Tuning a nanobody against a lipocalin-like protein from Parabacteroides

The target is a lipocalin-like domain-containing protein from the bacterium Parabacteroides, and the sequence here may be just one domain of it.

Target: MFGKWQLQKVEASGNVQNVDTVYFNFEHSLFMYQVYVTEIDSFRHQYGYNTLEGEKTLLLELENDPRPISKFLPYTDWNSSKQTYTIDKLESKQLILSREGKTYTFRKF

The site spans strand residues such as Q17, V22 and K102, a loop carrying T38 and E39, and a short helix at L73 to Y75 that leads into a loop at T76 to N79. The binder is a 124-residue nanobody, numbered sequentially along its chain.

Starting nanobody: QVQLVESGGGLVQAGGSLRLSCAASERIDRFASMGWFRQAPGKEREFVAAISLIFGDTDYADSVKGRFTISRDNNKNTISLQMNSLKPEDTAVYYCAAGYGANALSIEEYYKHWGQGTQVTVSS

Computed backbone of the complex, before any changes:
């Protein structure tokens, strides 16, 4: 899972949303949620950790320090500092995650 | 300057349907969210429906859930609100809004750009 992954689309309830502004970055236990924010023509990011439980469960947590997570969460679809995904596919160039009826397709960047 | 223009309002009998559209002067993929608010005479403006243009999530006010559907039309650079089973209490000016947050879609203060509104009148 090591590296930078660019979100390509989110699918839910028969709808497909194409996306190119969201990145998940993994390096060992480290995780970084990164978003290109069009309003300011700049990136925002938040660091945290990733944990793999078994073969299919990806646990992600964002840290509230040194920057308050409340300033970052509005750029995401997360409602708290923690999120759990199911790994539907992990290949050298494609990662597919799912949660709560949504499917997230990433490409290796 | 971002401009939002609503269309599709009008007079309809209770139980009827209307479809509102909102056109933006810029491509809507520059926004993280778009939605609809409404204001009846003598009332505060209230949230109706919104969509995340990043993640595709939708949110609806409880009073319209199951009757109204928000959708995005990438080909027309618009969002739409399909309003079915209309009731007299749906009578209001409906405003299109756009913002840059992808979460907390019902919070009016997070929307930075607003249309001038379109009147919807539902007769009994």
């Amino acid at each position: 899972m090591f590296g930078k992954w660019q979100l390509q689309k989110v699918e839910a309830s028969g709808n497909v949303q194409n996306v190119d502004t969201v990145y998940f970055n993994f390096e060992h236990s480290l995780f970084m949620y990164q978003v290109y924010v069009t309003e300011i023509d700049s990136f925002r990011h938040q660091y945290g950790y990733n944990t793999l439980e078994g073969e299919k469960t990806l646990l992600l947590e964002l840290e509230n320090d040194p920057r308050p997570i409340s300033k970052f969460l509005p750029y995401t679809d997360w409602n708290s500092s923690k999120q759990t995904y199911t790994i539907d596919k992990l290949e050298s160039k494609q990662l597919i995650l799912s949660r709560e009826g949504k499917t997230y397709t990433f490409r290796k960047f | 300057q971002v401009q939002l223009v609503e269309s599709g309002g009008g007079l309809v009998q209770a139980g009827g349907s209307l479809r509102l559209s909102c056109a933006a002067s810029e491509r809507i993929d520059r926004f993280a969210s778009m939605g609809w608010f409404r204001q009846a005479p003598g009332k505060e403006r209230e949230f109706v429906a919104a969509i995340s243009l990043i993640f595709g999530d939708t949110d609806y006010a409880d009073s319209v859930k199951g009757r109204f559907t928000i959708s995005r039309d990438n080909n027309k650079n618009t969002i739409s609100l399909q309003m079915n089973s209309l009731k007299p209490e749906d009578t209001a000016v409906y405003y299109c809004a756009a913002g840059y947050g992808a979460n907390a879609l019902s919070i009016e203060e997070y929307y930075k750009h607003w249309g001038q509104g379109t009147q919807v009148t539902v007769s009994s």

The nanobody's CDR1 loop meets target T38, CDR2 covers Q17, V22 and D77, and CDR3 reaches E39 and the helix. Every structure and every verdict on binding here comes from computation rather than experiment. Each mutant makes its edits on the current lead, the best nanobody so far, and is compared with it.

What does D57Y do in CDR2? It is predicted to diminish binding. The aspartate sits near the like-charged target D77 but forms a salt bridge with target K102. Tyrosine rests against both and hydrogen-bonds to target D77 and Y104. Losing the salt bridge may outweigh those gains, though contacts also shift in CDR1 and CDR3.

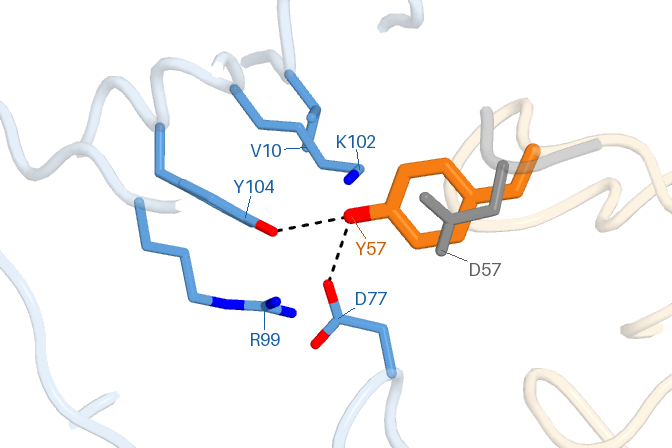
D57Y near target D77, K102 and Y104, with the old side chain gray, the new one orange and target residues blue. Dashes in these pictures mark polar contacts in a single prediction; the text goes by what most predictions agree on, which may be fewer bonds.

How do I54M, F55L and G56K fare together in CDR2? Predicted binding falls sharply, and the mutant cannot be placed reliably. In the lead, I54 and G56 only graze the target, while F55 lies against target V22, T76 and D77. Losing that ring is a plausible cause, but the edits cannot be separated.

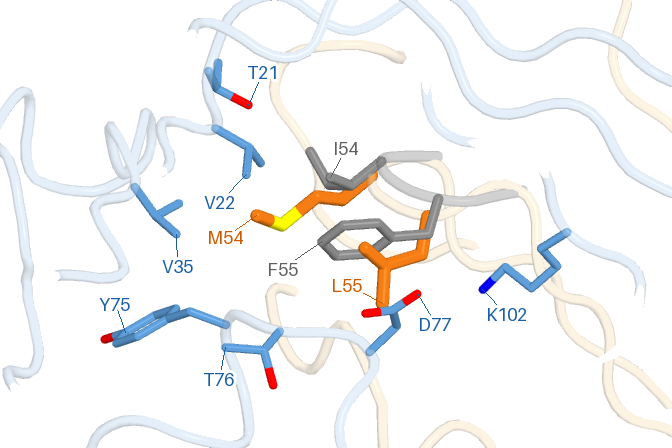
F55L and I54M, overlaid on the lead's pose, near target V22, T76 and D77.

What about S52G and L53I in CDR2, with A102S in CDR3? The trio is predicted to boost binding and becomes the current lead. Position 52 gives up a faint contact with target Q17, while 53 and 102 keep their backbone hydrogen bonds to target Q17 and P74. Binder N103 gains contact with target L73 and moves a backbone bond from P74 to T76, and D57 leaves both charged neighbors. No single edit can take the credit.

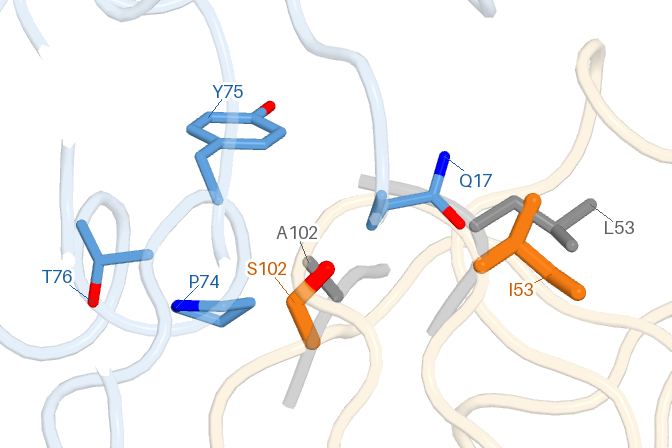
A102S and L53I beside target Q17, P74 and Y75.

What follows from R30Q, F55K and S102N, one in each CDR? They are predicted to diminish binding greatly, and the nanobody docks differently. Q30 lacks arginine's backbone bond to target T38, K55 finds no lasting partner, and N102 leaves target P74 for T21. A charged lysine seems ill suited to the partly nonpolar patch that phenylalanine covers.

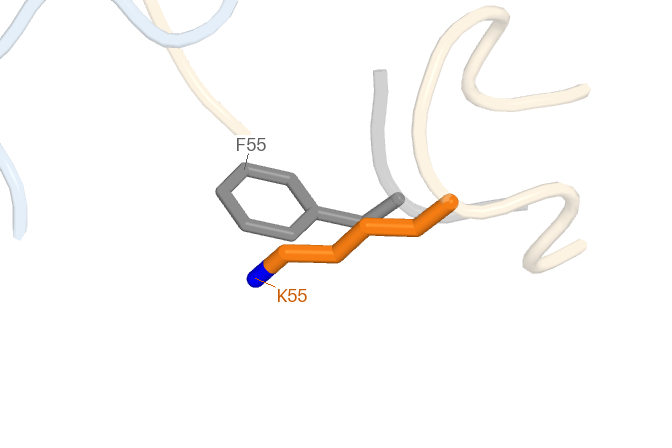
F55K with the old binder overlaid on the new pose, and no target residue close enough to draw.

What happens with G101Y in CDR3? This edit is predicted to boost binding and joins the lead. Glycine hardly reaches target P74, whereas tyrosine lies against P74 and Y75. Aromatic rings sit well on proline and on each other, which likely explains the gain. Binder N103 also adds hydrogen bonds to the target backbone at L73, P74 and W78.

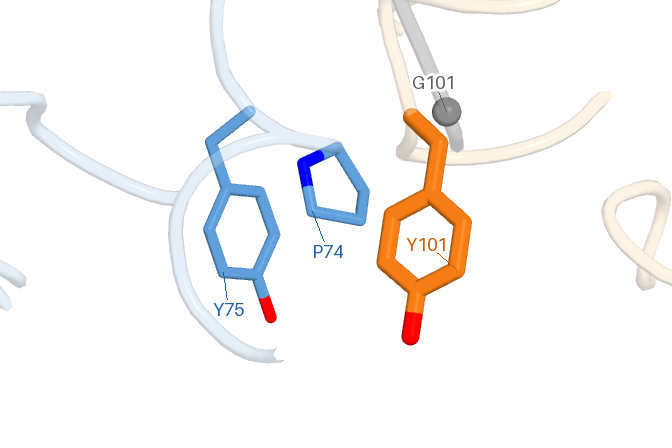
G101Y next to target P74 and Y75.

How does I54H in CDR2 combine with Y100H and Y101M in CDR3? The result is a large drop in predicted binding. Yet H54 still touches target V19, H100 adds a hydrogen bond to E39, and M101 still covers P74 and Y75. Binder N103 loses bonds to target L73 and T76, but the contacts do not explain so steep a fall.

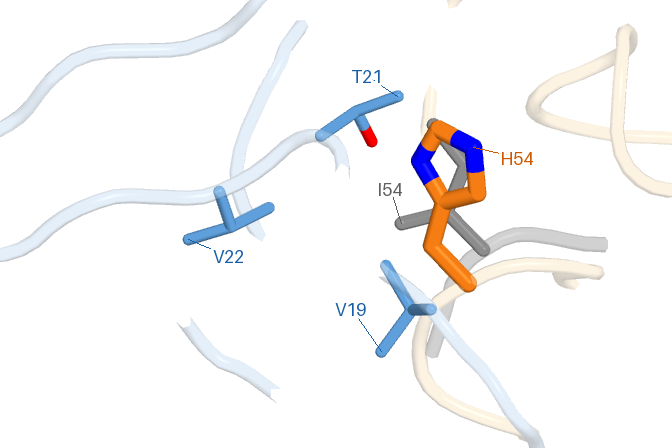
I54H near target V19, T21 and V22.

What do G56Y in CDR2 and Y100T in CDR3 bring? The pair is predicted to diminish binding considerably. Y56 reaches target N15 and Q17, where glycine makes little contact. T100 hydrogen-bonds to target E39 but lacks the ring that lay against it, and binder R30 loses its bond to T38. The new polar contacts apparently cannot offset the losses.

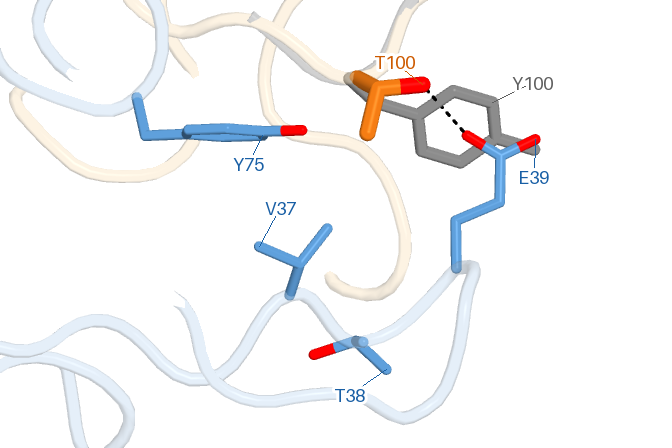
Y100T near target T38, E39 and Y75.

What if I53L and S102A restore the starting residues there? Predicted binding gets a boost, and both edits enter the lead. The backbone bonds to target Q17 and P74 persist. Binder R30 gains another hydrogen bond to target T38 and a salt bridge with D41, which may account for the improvement. The earlier trio's gain may therefore have come from S52G, though that edit is never tested alone.

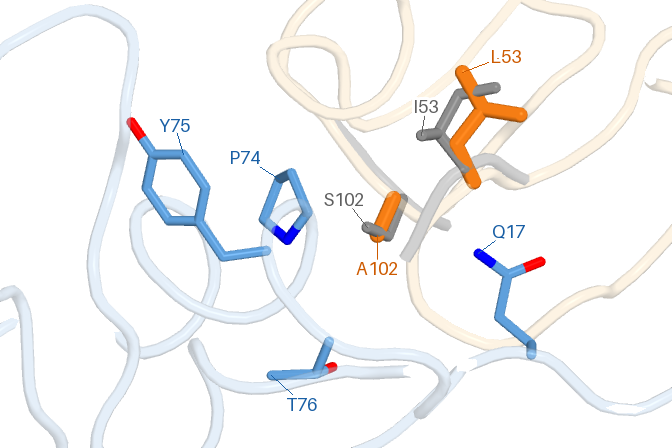
S102A and I53L beside target Q17, P74 and Y75.

Where do Y101K and A104D take CDR3? They are predicted to diminish binding. Lysine still lies along target P74 and Y75 and adds a hydrogen bond to Y75, while D104 merely brushes N79, where alanine has no stable contact. Binder D57 loses the salt bridge to target K102 that it has in this lead. A flexible chain may replace the ring poorly, but either edit could be responsible.

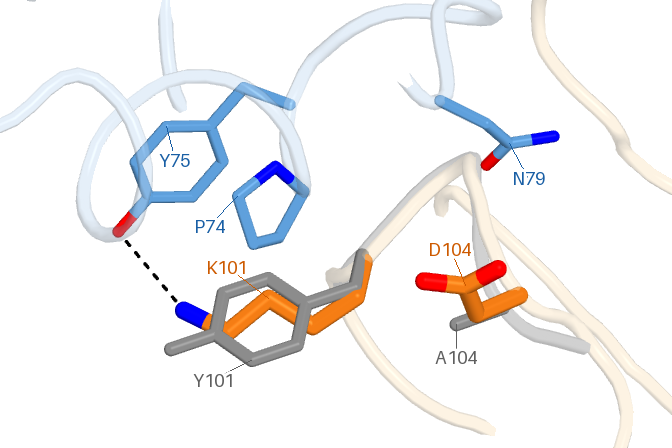
Y101K and A104D near target P74, Y75 and N79.

How do I54L and F55V in CDR2 fare with K112R in CDR3? Modelled binding drops steeply, with no dependable placement. In the lead, I54 only skims the target, F55 now touches target L7 too, and K112 forms a salt bridge with E39. Leucine and arginine are conservative swaps, so suspicion falls on the much smaller valine.

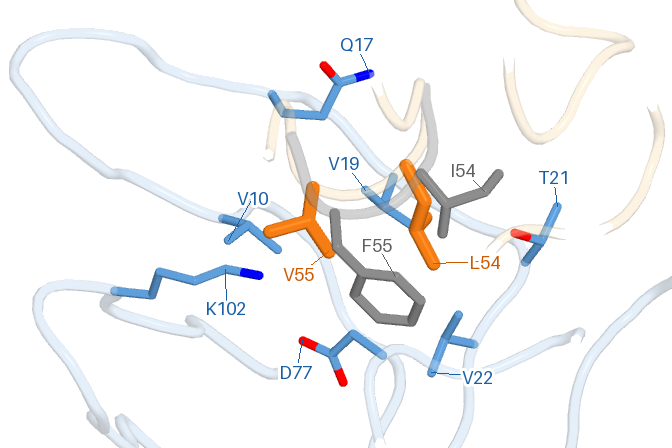
F55V and I54L, overlaid on the lead's pose, near target V10, V22 and D77.

What does Y101R do by itself? It is predicted to diminish binding. Arginine keeps tyrosine's contact with target P74 but not with Y75, and binder N103 comes away from P74. This suggests that a long side chain is not enough here, and that the helix prefers an aromatic ring.

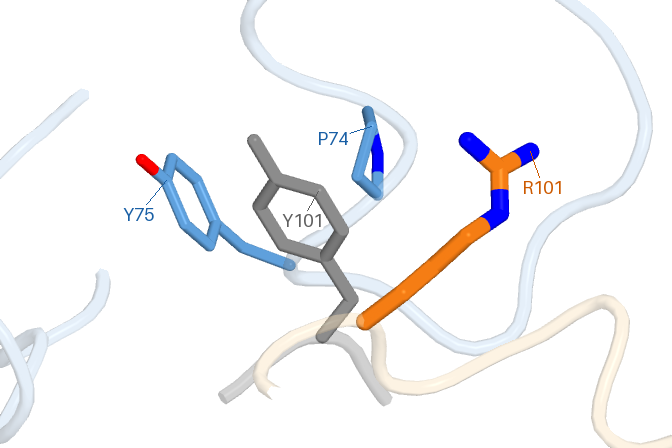
Y101R next to target P74 and Y75.

What comes of R30S, F55S and K112F, spread across the CDRs? Predicted binding is far weaker, and no trustworthy arrangement emerges. The edits remove the charges that pair with target D41 and E39, along with the ring that covers L7 and V22. Any of these losses could matter.

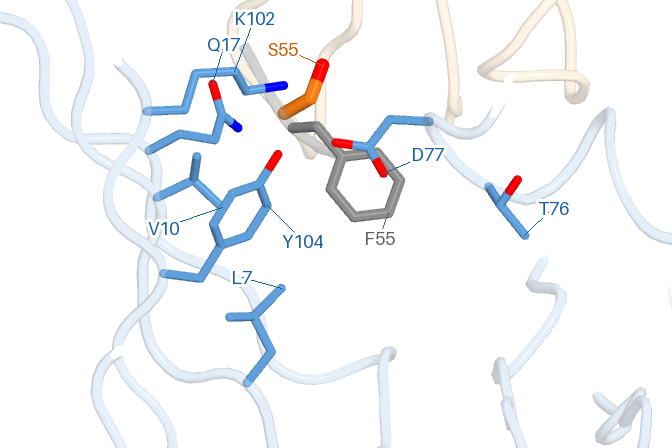
F55S, overlaid on the lead's pose, near target L7, T76 and D77.

What is the effect of N103T in CDR3? The swap is predicted to diminish binding. Threonine keeps the contact and backbone bond with target P74, but loses asparagine's hydrogen bonds to the backbone of T76 and W78. Asparagine's amide can both donate and accept bonds, and the shorter threonine probably cannot reach the same partners.

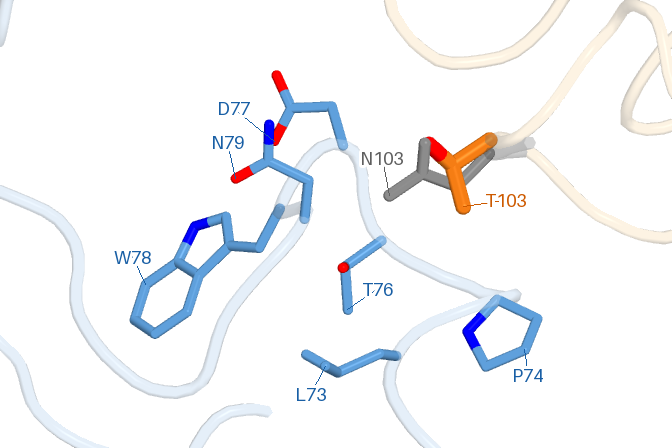
N103T among target P74, T76 and W78.

How does CDR2 respond to F55N, G56L and D57N? Together they are predicted to diminish binding sharply. N55 hydrogen-bonds to target D77, K102 and Y104 but abandons L7 and V22. L56 leans on target Q17, and neutral N57 cannot form the salt bridge with K102. The salt bridges from binder R30 and K112 vanish too. Added hydrogen bonds seem a poor trade for nonpolar contact and charge pairing.

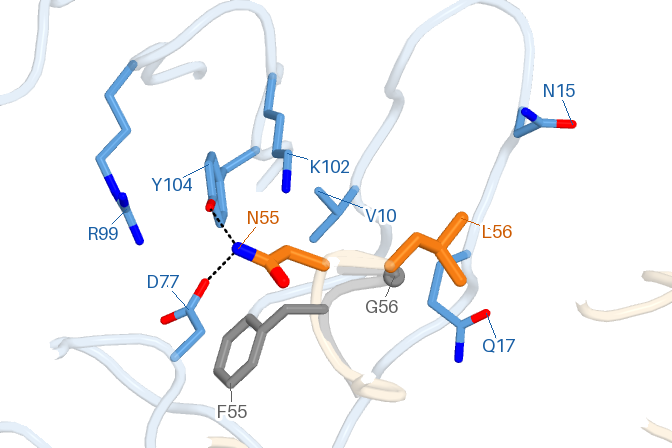
F55N and G56L near target Q17, D77, K102 and Y104.

What about F55I alone? Predicted binding falls a long way, and the nanobody has no convincing position on the target. Isoleucine is hydrophobic too, but it is smaller and branched, and presumably cannot span target L7, V22, T76 and D77 as the flat ring does. Here the loss can be pinned on position 55.

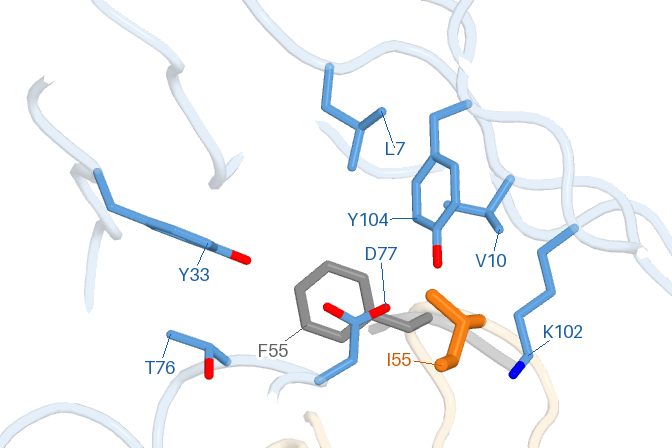
F55I, overlaid on the lead's pose, near target L7, T76 and D77.

What do Y101G and K112S do to CDR3? They are predicted to diminish binding substantially. Glycine loses target Y75 and scarcely meets P74, and serine reduces the salt bridge with E39 to a hydrogen bond. Binder R30 also loses its pairing with target D41. This fits the earlier gain from G101Y, although K112S may contribute.

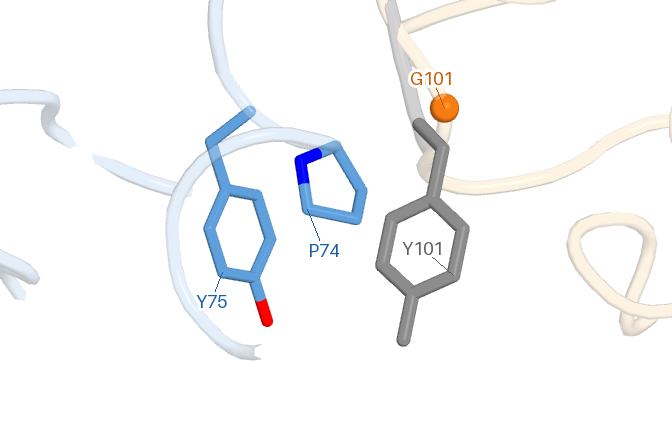
Y101G next to target P74 and Y75.

How does G52N play out in CDR2? Predicted binding is diminished. Glycine just grazes target Q17, asparagine makes no lasting contact, and the distant salt bridge from binder K112 to target E39 disappears. Direct contacts explain little, so perhaps glycine helps the loop take a favorable shape.

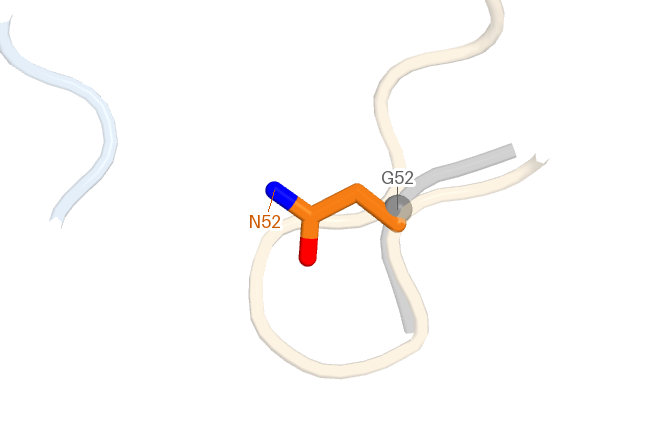
G52N, with no target residue close enough to draw.

What happens with Y100F and A102G in CDR3? The pair is predicted to diminish binding severely, leaving the placement uncertain. In the lead, Y100 rests on target E39 and A102 bonds to P74 through its backbone. The edits remove only a hydroxyl and a methyl group. Glycine may loosen the loop, but the contacts do not settle the cause.

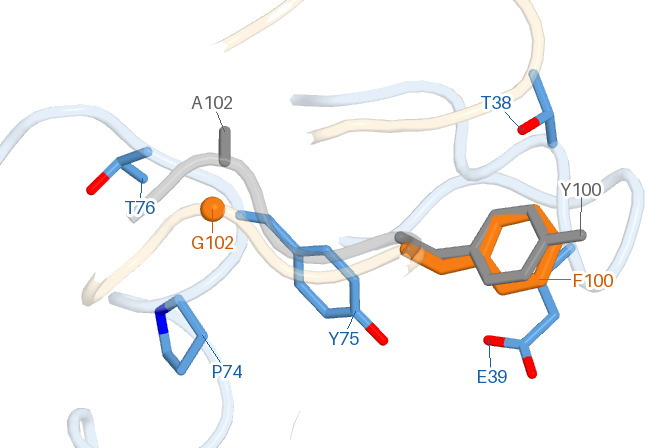
A102G and Y100F, overlaid on the lead's pose, near target E39, P74 and Y75.

The best design overall is the starting nanobody with S52G and G101Y. It is predicted to bind far better than the start, with a confidently modelled interface.

Final nanobody: QVQLVESGGGLVQAGGSLRLSCAASERIDRFASMGWFRQAPGKEREFVAAIGLIFGDTDYADSVKGRFTISRDNNKNTISLQMNSLKPEDTAVYYCAAGYYANALSIEEYYKHWGQGTQVTVSS

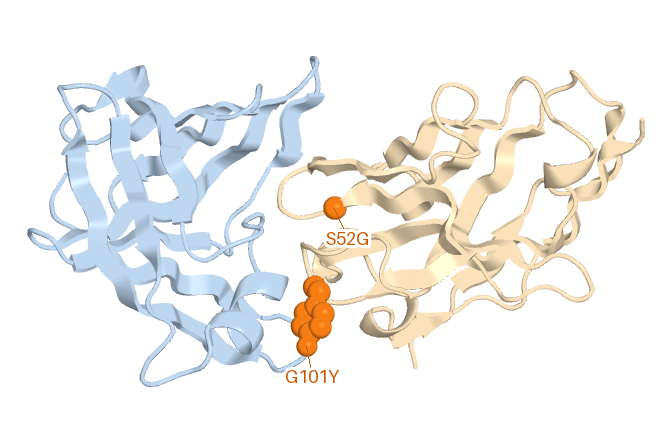
The final complex, with the target pale blue, the binder pale orange and the side chains that differ from the start as orange spheres.

For this target, the predictions favor aromatic rings at two binder positions: phenylalanine at 55 over target L7, V22, T76 and D77, and tyrosine at 101 against P74 and Y75. They also favor asparagine at 103, bonding to the target backbone, and glycine at 52. Around these, binder R30, D57 and K112 pair with target D41, K102 and E39, and Y100 rests on E39. Binder L53 and framework R72 hydrogen-bond to target Q17, and the A102 backbone bonds to P74. The individual worth of most of these supporting residues is untested. The predictions disfavor smaller or polar side chains at 55, flexible charged ones at 101, and giving up a ring or a salt bridge just to add hydrogen bonds.